Interviewer: The target is 2-amino-4-hydroxy-6-hydroxymethyldihydropteridine pyrophosphokinase, a folate biosynthesis enzyme from Gammaproteobacteria, and the site is a surface where helix and strand meet.

The target sequence: MPTLPTVIAYIGLGSNLGDPHTQLRTAFEELDALPQSGCLAYSSLYRSAPMGSVDQPDFINAVLALETTLTPEALLGACQRLEQAHQRVRGEHWGPRTLDLDVLMYGDLRINTINLTIPHPGLYERNFVLYPLAEVAASVSPDLQVPGAFSQEGSQEVSEKESQERPLTVALQDLLANCERGELEKLS

The starting design, a 68-residue minibinder: MSAFERLREHPDPGAPIVARRLRRAVEAAEPGERVRAIEEVLERPKFGQLLKDPEVRAIVARILREAQ

Predicted structure:
């Protein structure tokens, strides 16, 4: 009888080293295999140019919707262990990461601890997050509401005015509508 | 190469997930129940776009034949 409530978490994936397509495909399988978890949906892979660098390979990004009863902290720990395992497959202990996994959302929670910020701060403006997230959400939660971002504490005057009138959530479709696709390329 | 390995190598990024789930369903089921176990995996609509691909359908048909 006792079933723990399940949550839908959205995981952002990225790689620009090694074989990024294989890194992300393997990570999809590994996320689906996590204890107390299962993949509900996944996005296409997307190609984007690296930010602020001339001589780096393109990034491959994706989002996966994960049904889970893991706590936010346990889920973060699982993601970190997967990232580390992907670095060891390349045989480099101190090199750049071959796989990035970010917990973008965990149900409707807002979490801001020293180790974990959910929703992920990069969710609100990055096309390589918003476009794959919107693709996944279309089949999982078409009216997905994103909890509001945490304020920057260094702008008291602006924060005061905006916090009094800001909604508690924002529709994902509104974030997407204000986010230019640019050169982001959806792959097959 | 086994049908599961062929499915896993399909370009769709979710193909490794479905390949793993099908293999585990066959391994966990008694021989007379393997076809039904496969069908239960495939009836999960969240992977429906992958199952529309003719190459994937052919691989799954092979899995079904071999499970009988």
């Amino acid at each position: 009888m006792p079933t723990l409530p399940t949550v839908i978490a959205y995981i952002g994936l990225g790689s620009n080293l090694g074989d990024p397509h294989t890194q992300l495909r393997t990570a999809f399988e590994e996320l689906d295999a996590l204890p107390q978890s299962g993949c509900l949906a996944y996005s296409s892979l997307y190609r984007s140019a690296p930010m602020g660098s001339v001589d780096q390979p393109d990034f491959i990004n994706a989002v996966l919707a994960l049904e889970t009863t893991l706590t936010p902290e346990a889920l973060l720990g699982a993601c970190q262990r997967l990232e580390q395992a992907h670095q060891r497959v390349r045989g480099e202990h101190w090199g750049p990461r071959t796989l990035d996994l970010d917990v973008l959302m965990y149900g409707d929670l807002r979490i801001n601890t020293i180790n974990l910020t959910i929703p992920h701060p990069g969710l609100y403006e990055r096309n390589f997050v918003l476009y794959p997230l919107a693709e996944v959400a279309a089949s999982v939660s078409p009216d997905l509401q994103v909890p509001g971002a945490f304020s920057q504490e260094g702008s008291q005057e602006v924060s005061e005015k905006e916090s009094q009138e800001r909604p508690l959530t924002v529709a994902l479709q509104d974030l997407l509508a204000n986010c230019e696709r640019g050169e982001l390329e959806k792959l097959s | 190469m086994s049908a599961f390995e062929r499915l896993r190598e399909h370009p769709d990024p979710g193909a490794p997930i479905v390949a793993r789930r099908l293999r585990r369903a066959v391994e966990a089921a008694e021989p007379g129940e393997r076809v039904r176990a496969i069908e239960e995996v495939l009836e999960r609509p969240k992977f429906g776009q992958l199952l529309k691909d003719p190459e994937v359908r052919a691989i799954v048909a092979r899995i079904l034949r071999e499970a009988q």

What does the site offer?

Designer: A target helix presents Arg25, Phe28, Glu29, Asp32 and Ala33, beside a strand carrying Cys39, Leu40, Ala41 and Tyr42. Every structure and outcome here is computed rather than measured.

Interviewer: Does p.Glu9Ala + p.Arg21Val in the binder improve predicted binding?

Designer: No, it makes predicted binding much worse. Binder Glu9 only grazes target Arg25, but Arg21, in helix 2, forms a salt bridge with target Asp32 and a hydrogen bond to the Cys39 backbone. The mutant has no reliable pose. Valine's side chain can make neither bond, a likely cause, though the changes come together.

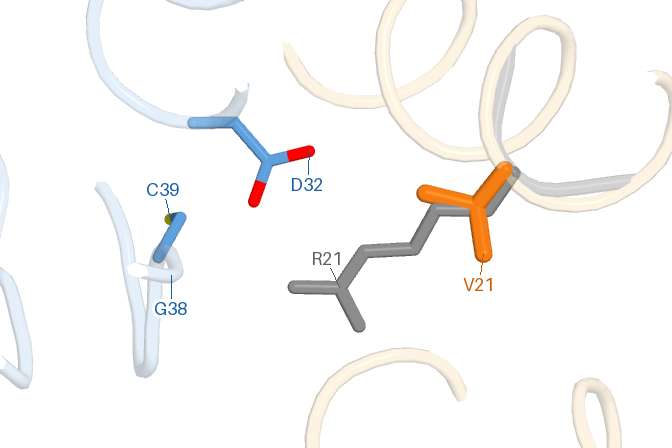
Binder p.Arg21Val overlaid on the earlier pose, with the old side chain gray, the new one orange, and target Asp32, Gly38 and Cys39 blue. These views use one predicted model apiece and draw its polar contacts as dashes; the text goes by what most predictions agree on, which may be fewer bonds.

Interviewer: Is predicted binding diminished in the p.His10Tyr + p.Ile17Arg mutant?

Designer: Yes, the prediction is sharply diminished. Binder loop residue His10 bonds to target Arg25 through its backbone, while Ile17, in helix 2, rests against target Phe28, Asp32 and Cys39. The mutant cannot be placed with confidence. A long, charged arginine may fit poorly where isoleucine covers the aromatic ring.

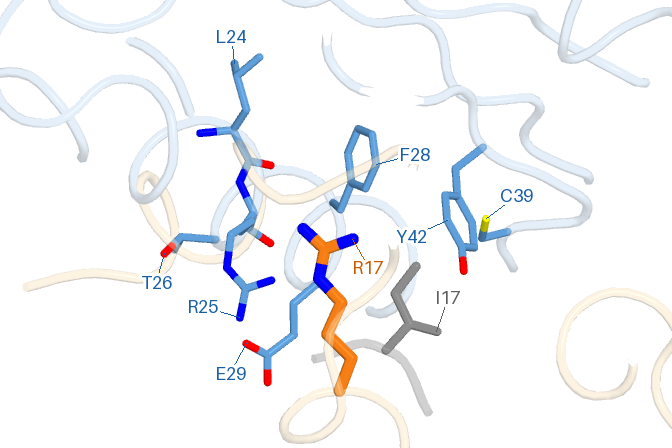
Binder p.Ile17Arg overlaid on the earlier pose near target Phe28, Glu29 and Cys39.

Interviewer: If the binder carried p.Ile17Val + p.Phe47Ser, would its modelled binding get stronger?

Designer: No, it is expected to weaken greatly, with no dependable pose. Valine shortens binder Ile17 by a methyl group, and serine removes the loop's Phe47 ring from target Tyr42. Both changes plausibly reduce the nonpolar surface buried.

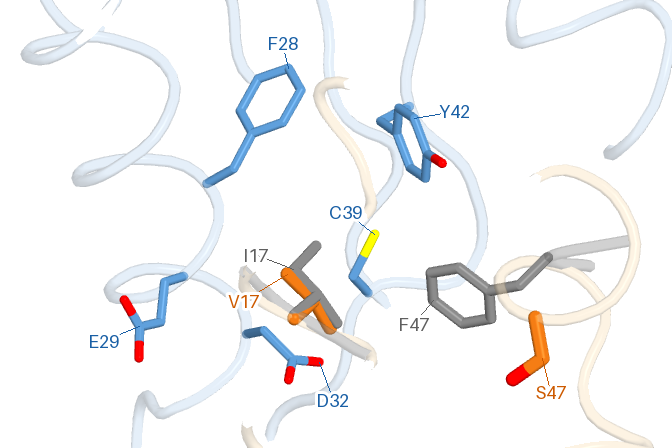
Binder p.Ile17Val + p.Phe47Ser overlaid on the earlier pose near target Phe28, Cys39 and Tyr42.

Interviewer: Does p.Pro13Asp + p.Phe47Val improve the prediction?

Designer: No, it makes it far worse. Binder Pro13, in the loop before helix 2, nestles against target Phe28, Tyr42 and Leu45, and binder Phe47 also touches that tyrosine. The new contacts are uncertain, but aspartate would bring charge into a hydrophobic patch, and valine has less reach than phenylalanine.

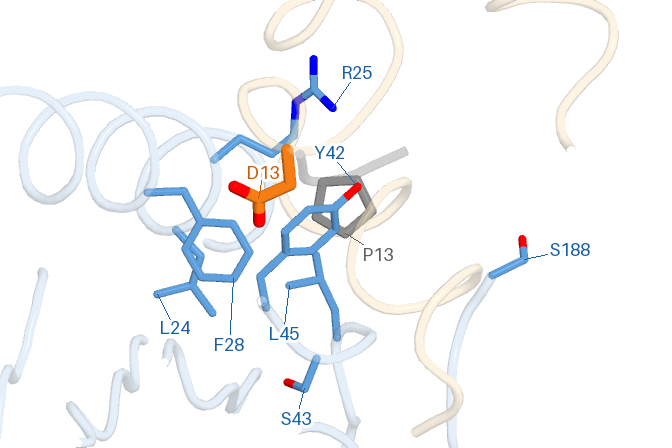
Binder p.Pro13Asp overlaid on the earlier pose near target Phe28, Tyr42 and Leu45.

Interviewer: Is computed binding diminished with p.Ile17Asn + p.Arg20Gln?

Designer: Yes, computed binding drops steeply, and no clear pose emerges. Binder Arg20, a helical turn from Ile17, lies against target Glu29 and Ala33 and pairs with Asp32. Glutamine gives up that charge, while asparagine makes position 17 polar. Either could be responsible.

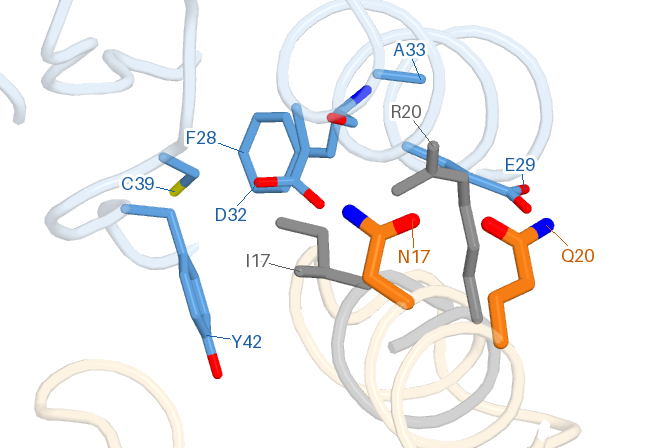
Binder p.Ile17Asn + p.Arg20Gln overlaid on the earlier pose near target Phe28, Glu29, Asp32 and Ala33.

Interviewer: With p.Asp12Phe + p.Gly14Leu, would predicted binding get stronger?

Designer: No, it is predicted to weaken severely. Binder loop residue Asp12 touches and hydrogen-bonds to target Tyr42, and its backbone bonds to target Arg25. Binder Gly14, starting helix 2, just brushes target Phe28 and Tyr42. Two bulky replacements may crowd this turn, though there is no trustworthy pose to show it.

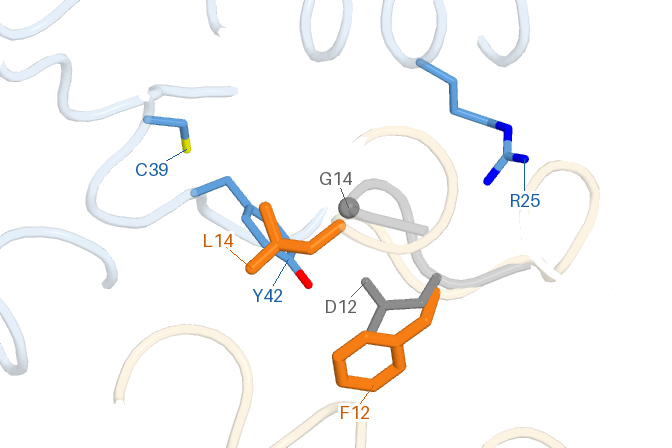
Binder p.Asp12Phe + p.Gly14Leu overlaid on the earlier pose near target Arg25, Cys39 and Tyr42.

Interviewer: Does p.Pro16Ile + p.Ile17Met improve modelled binding?

Designer: No, modelled binding is much worse. Binder Pro16, in helix 2, sits against target Arg25 and Glu29, beside the patch that binder Ile17 covers. Both replacements are hydrophobic, yet the mutant finds no convincing placement, which suggests that shape matters here as well as greasiness.

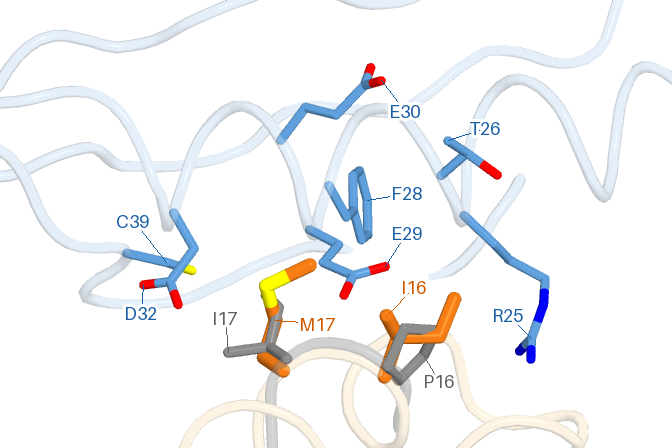
Binder p.Pro16Ile + p.Ile17Met overlaid on the earlier pose near target Arg25, Phe28 and Glu29.

Interviewer: Is predicted binding diminished in the p.Val18Phe + p.Phe47Met mutant?

Designer: No; it is predicted to be enhanced, and this becomes the working design. Binder Val18, in helix 2, has no lasting contact, whereas Phe18 reaches target Tyr42. Met47 gives up the old ring's contact with that tyrosine. Binder Lys46 also shifts from target Leu40 to Tyr42, touching it and bonding to its backbone. The rearrangement around Tyr42 may explain the gain, but neither change can take the credit alone.

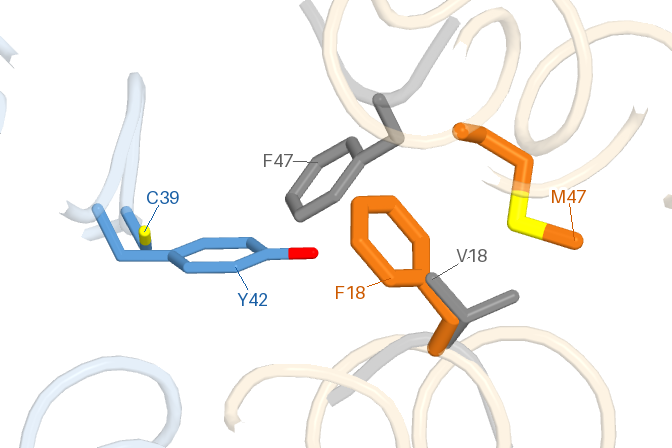
Binder p.Val18Phe + p.Phe47Met beside target Cys39 and Tyr42.

Interviewer: If that design carried p.Pro11Gly + p.Phe18Leu, would computed binding get stronger?

Designer: No, it is expected to weaken greatly, and the pose becomes uncertain. Binder Pro11 bonds to target Arg25 through its backbone. Glycine could do likewise, but may loosen the loop that proline stiffens. Leucine, meanwhile, removes the ring lying against target Tyr42.

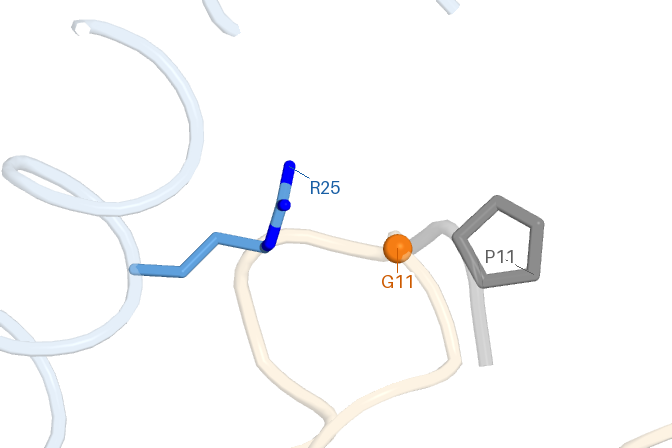
Binder p.Pro11Gly beside target Arg25.

Interviewer: Does p.Arg21Lys + p.Pro45Phe improve predicted binding?

Designer: Yes, the predicted gain is large, and both changes join the working design. Binder Lys21 keeps arginine's bonds to target Asp32 and the Cys39 backbone. In the loop after helix 3, Pro45 has no regular partner, but Phe45 spreads over target Cys39, Leu40 and Tyr42.

Nearby, binder Arg44 gains a salt bridge with target Glu67, and binder Lys46 pairs backbone to backbone with target Leu40 and touches Ser139. Some contacts go: binder Phe18 leaves target Tyr42, Lys46 loses its bond to that residue, and Arg20 stops resting on target Glu29. Better coverage of the strand seems the likeliest reason for the gain, although the two changes are not separated.

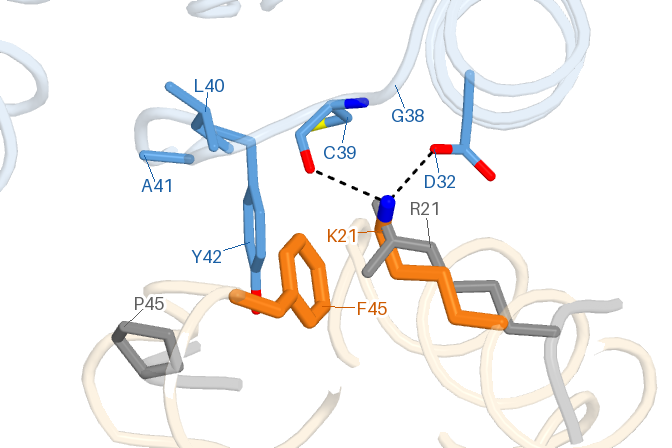
Binder p.Arg21Lys + p.Pro45Phe beside target Asp32, Cys39, Leu40 and Tyr42.

Interviewer: Is modelled binding diminished with p.Arg8Lys + p.Arg44Asn?

Designer: Yes, modelled binding falls far below the working design's. In binder helix 1, Lys8 preserves arginine's salt bridge with target Glu29 and its backbone bond to target Arg25. In helix 3, Asn44 loses the bridge to target Glu67 and only skims Leu40. That points toward the lost charge pair, without clearing position 8.

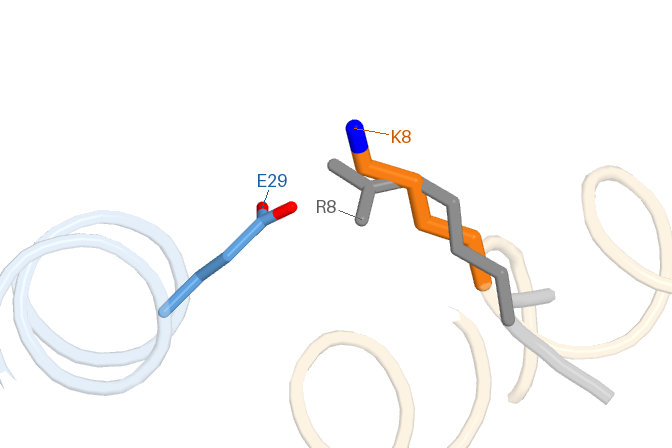
Binder p.Arg8Lys beside target Glu29.

Interviewer: Would p.Gly14Leu + p.Arg44Tyr make predicted binding stronger?

Designer: No, it is predicted to be much weaker, with no settled pose. Tyrosine cannot replace binder Arg44's charge opposite target Glu67, and leucine adds bulk where binder Gly14 lies close to target Tyr42. Both mutants containing Leu14 fare badly, but each carries another suspect change.

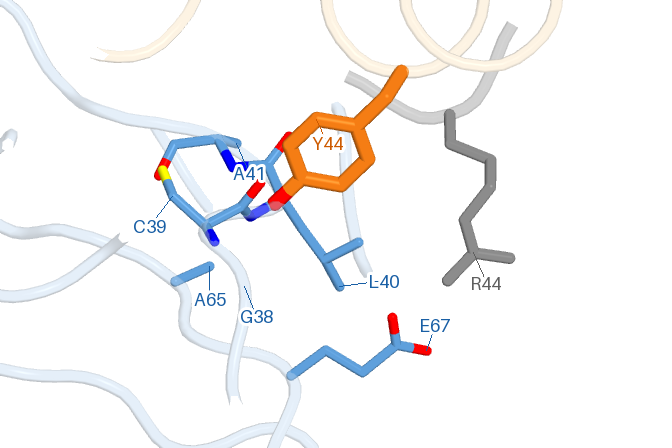
Binder p.Arg44Tyr overlaid on the earlier pose near target Leu40 and Glu67.

Interviewer: Does p.Phe45Pro + p.Met47Phe improve the prediction?

Designer: No, it makes it far worse, and the binder's placement is unreliable. Both loop positions return to their starting residues. Proline withdraws the ring from target Cys39, Leu40 and Tyr42. It may also reshape the loop, where Met47 in the working design now bonds through its backbone to target Tyr42.

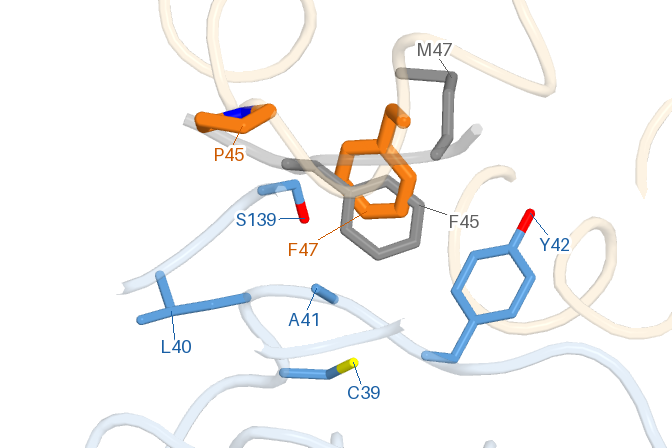
Binder p.Phe45Pro + p.Met47Phe overlaid on the earlier pose near target Cys39, Leu40 and Tyr42.

Interviewer: Is computed binding diminished in the p.Lys46Gly + p.Met47Phe mutant?

Designer: Yes, computed binding is greatly diminished. Binder Gly46 keeps the backbone bond with target Leu40 but loses lysine's contacts with Ala41 and Ser139. Binder Phe47 leans on target Tyr42 in place of Met47's backbone bond, while binder Pro13 and Phe45 both lose their packing there. The added ring may compete with them, and glycine may slacken the loop.

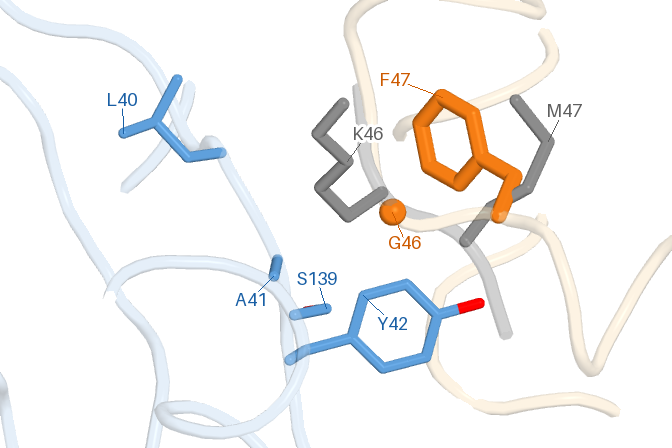
Binder p.Lys46Gly + p.Met47Phe beside target Leu40, Ala41, Tyr42 and Ser139.

Interviewer: If the binder carried p.Asp12Arg + p.Ile17Gln, would modelled binding get stronger?

Designer: No, it is expected to weaken sharply, leaving no credible pose. Arginine reverses the charge and extends the side chain where binder Asp12 bonds to target Tyr42, near the positive target Arg25. Glutamine puts an amide where binder Ile17 covers target Phe28. Both look like chemical mismatches.

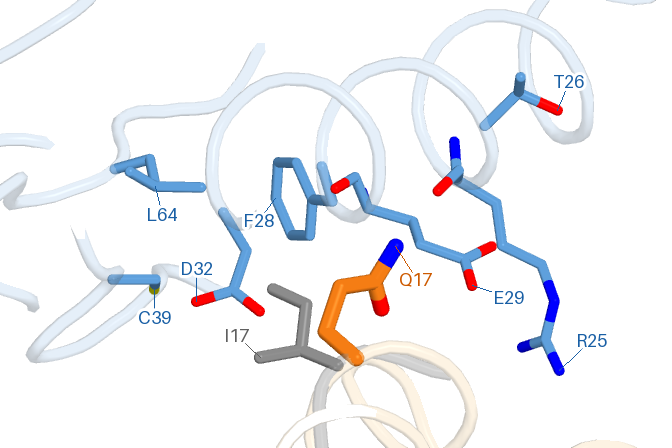
Binder p.Ile17Gln overlaid on the earlier pose near target Phe28, Asp32 and Cys39.

Interviewer: Does p.Glu9Gln + p.Phe45Ile improve predicted binding?

Designer: No, predicted binding is much worse. Binder position 9 grazes target Arg25 either way. Ile45, however, scarcely reaches target Cys39 and Leu40 and misses Tyr42. Binder Lys21 and Met47 lose their hydrogen bonds to the strand, and a new salt bridge from binder Arg20 to target Glu29 does not compensate. This surface seems to suit a broad ring better than a short, branched chain.

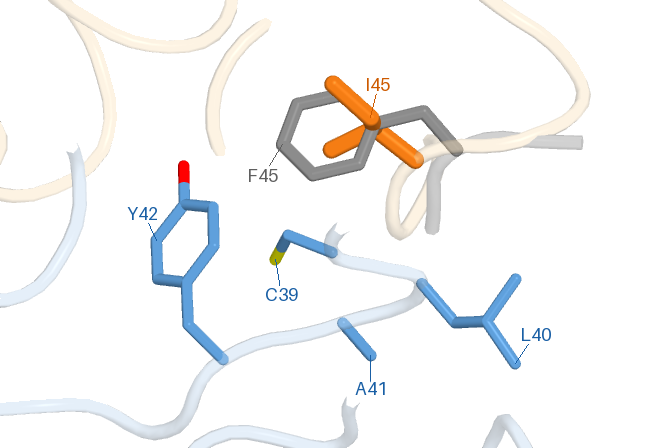
Binder p.Phe45Ile beside target Cys39, Leu40, Ala41 and Tyr42.

Interviewer: Is modelled binding diminished with p.Glu9Gln + p.Lys21Val?

Designer: Yes, modelled binding falls steeply, and the new contacts cannot be read with confidence. Binder Glu9 is peripheral, whereas Lys21 links target Asp32 and the Cys39 backbone. Arginine and lysine both make those bonds and valine cannot, so length and positive charge probably matter. Still, both Val21 mutants also alter position 9.

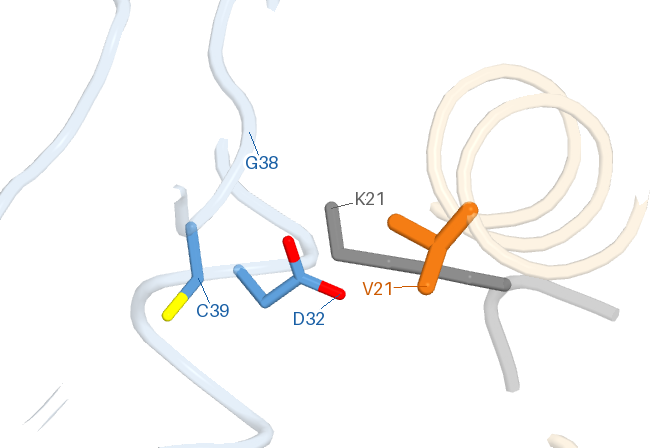
Binder p.Lys21Val beside target Asp32, Gly38 and Cys39.

Interviewer: With p.Arg8Gly + p.Arg20Glu, would computed binding get stronger?

Designer: No, it is predicted to weaken greatly, with no dependable pose. Binder Arg8 pairs with target Glu29, and binder Arg20 with target Asp32. Glycine removes one positive charge and glutamate reverses the other, probably bringing repulsion to this acidic face.

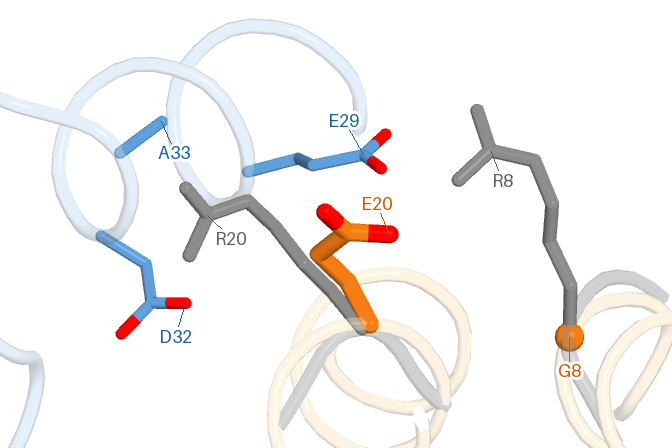
Binder p.Arg8Gly + p.Arg20Glu overlaid on the earlier pose near target Glu29, Asp32 and Ala33.

Interviewer: Which design comes out best overall?

Designer: The one carrying p.Val18Phe + p.Arg21Lys + p.Pro45Phe + p.Phe47Met. It is predicted to bind far better than the start, with a confidently modelled interface.

Its sequence: MSAFERLREHPDPGAPIFARKLRRAVEAAEPGERVRAIEEVLERFKMGQLLKDPEVRAIVARILREAQ

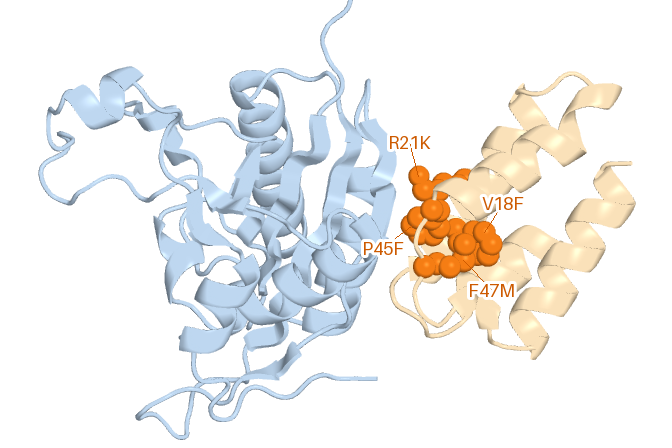
The whole final complex, with the target pale blue, the binder pale orange, and side chains that differ from the start as orange spheres.

Interviewer: What does this target want from a binder?

Designer: The predictions favor a hydrophobic center bordered by positive charges. In the center, binder Pro13 and Ile17 cover target Phe28, with binder Pro16 alongside, and an aromatic ring at binder position 45 spans target Cys39, Leu40 and Tyr42. Around them, long basic side chains meet the target's acids: position 8 faces Glu29, positions 20 and 21 face Asp32, and position 44 faces Glu67.

They also favor preserving both binder loops. The backbone of residues 10 to 12 holds target Arg25, Asp12 and the Met47 backbone bond to target Tyr42, and Lys46 pairs with the target strand while resting on Ala41 and Ser139.

Because every mutant carries two changes, advice on single positions is inference. With that limit, the predictions argue against polar or reshaped residues at binder positions 13 and 17, lost positive charge at the border, bulk at 12 and 14, glycine at 11 or 46, and a smaller side chain at 45 or a competing ring at 47.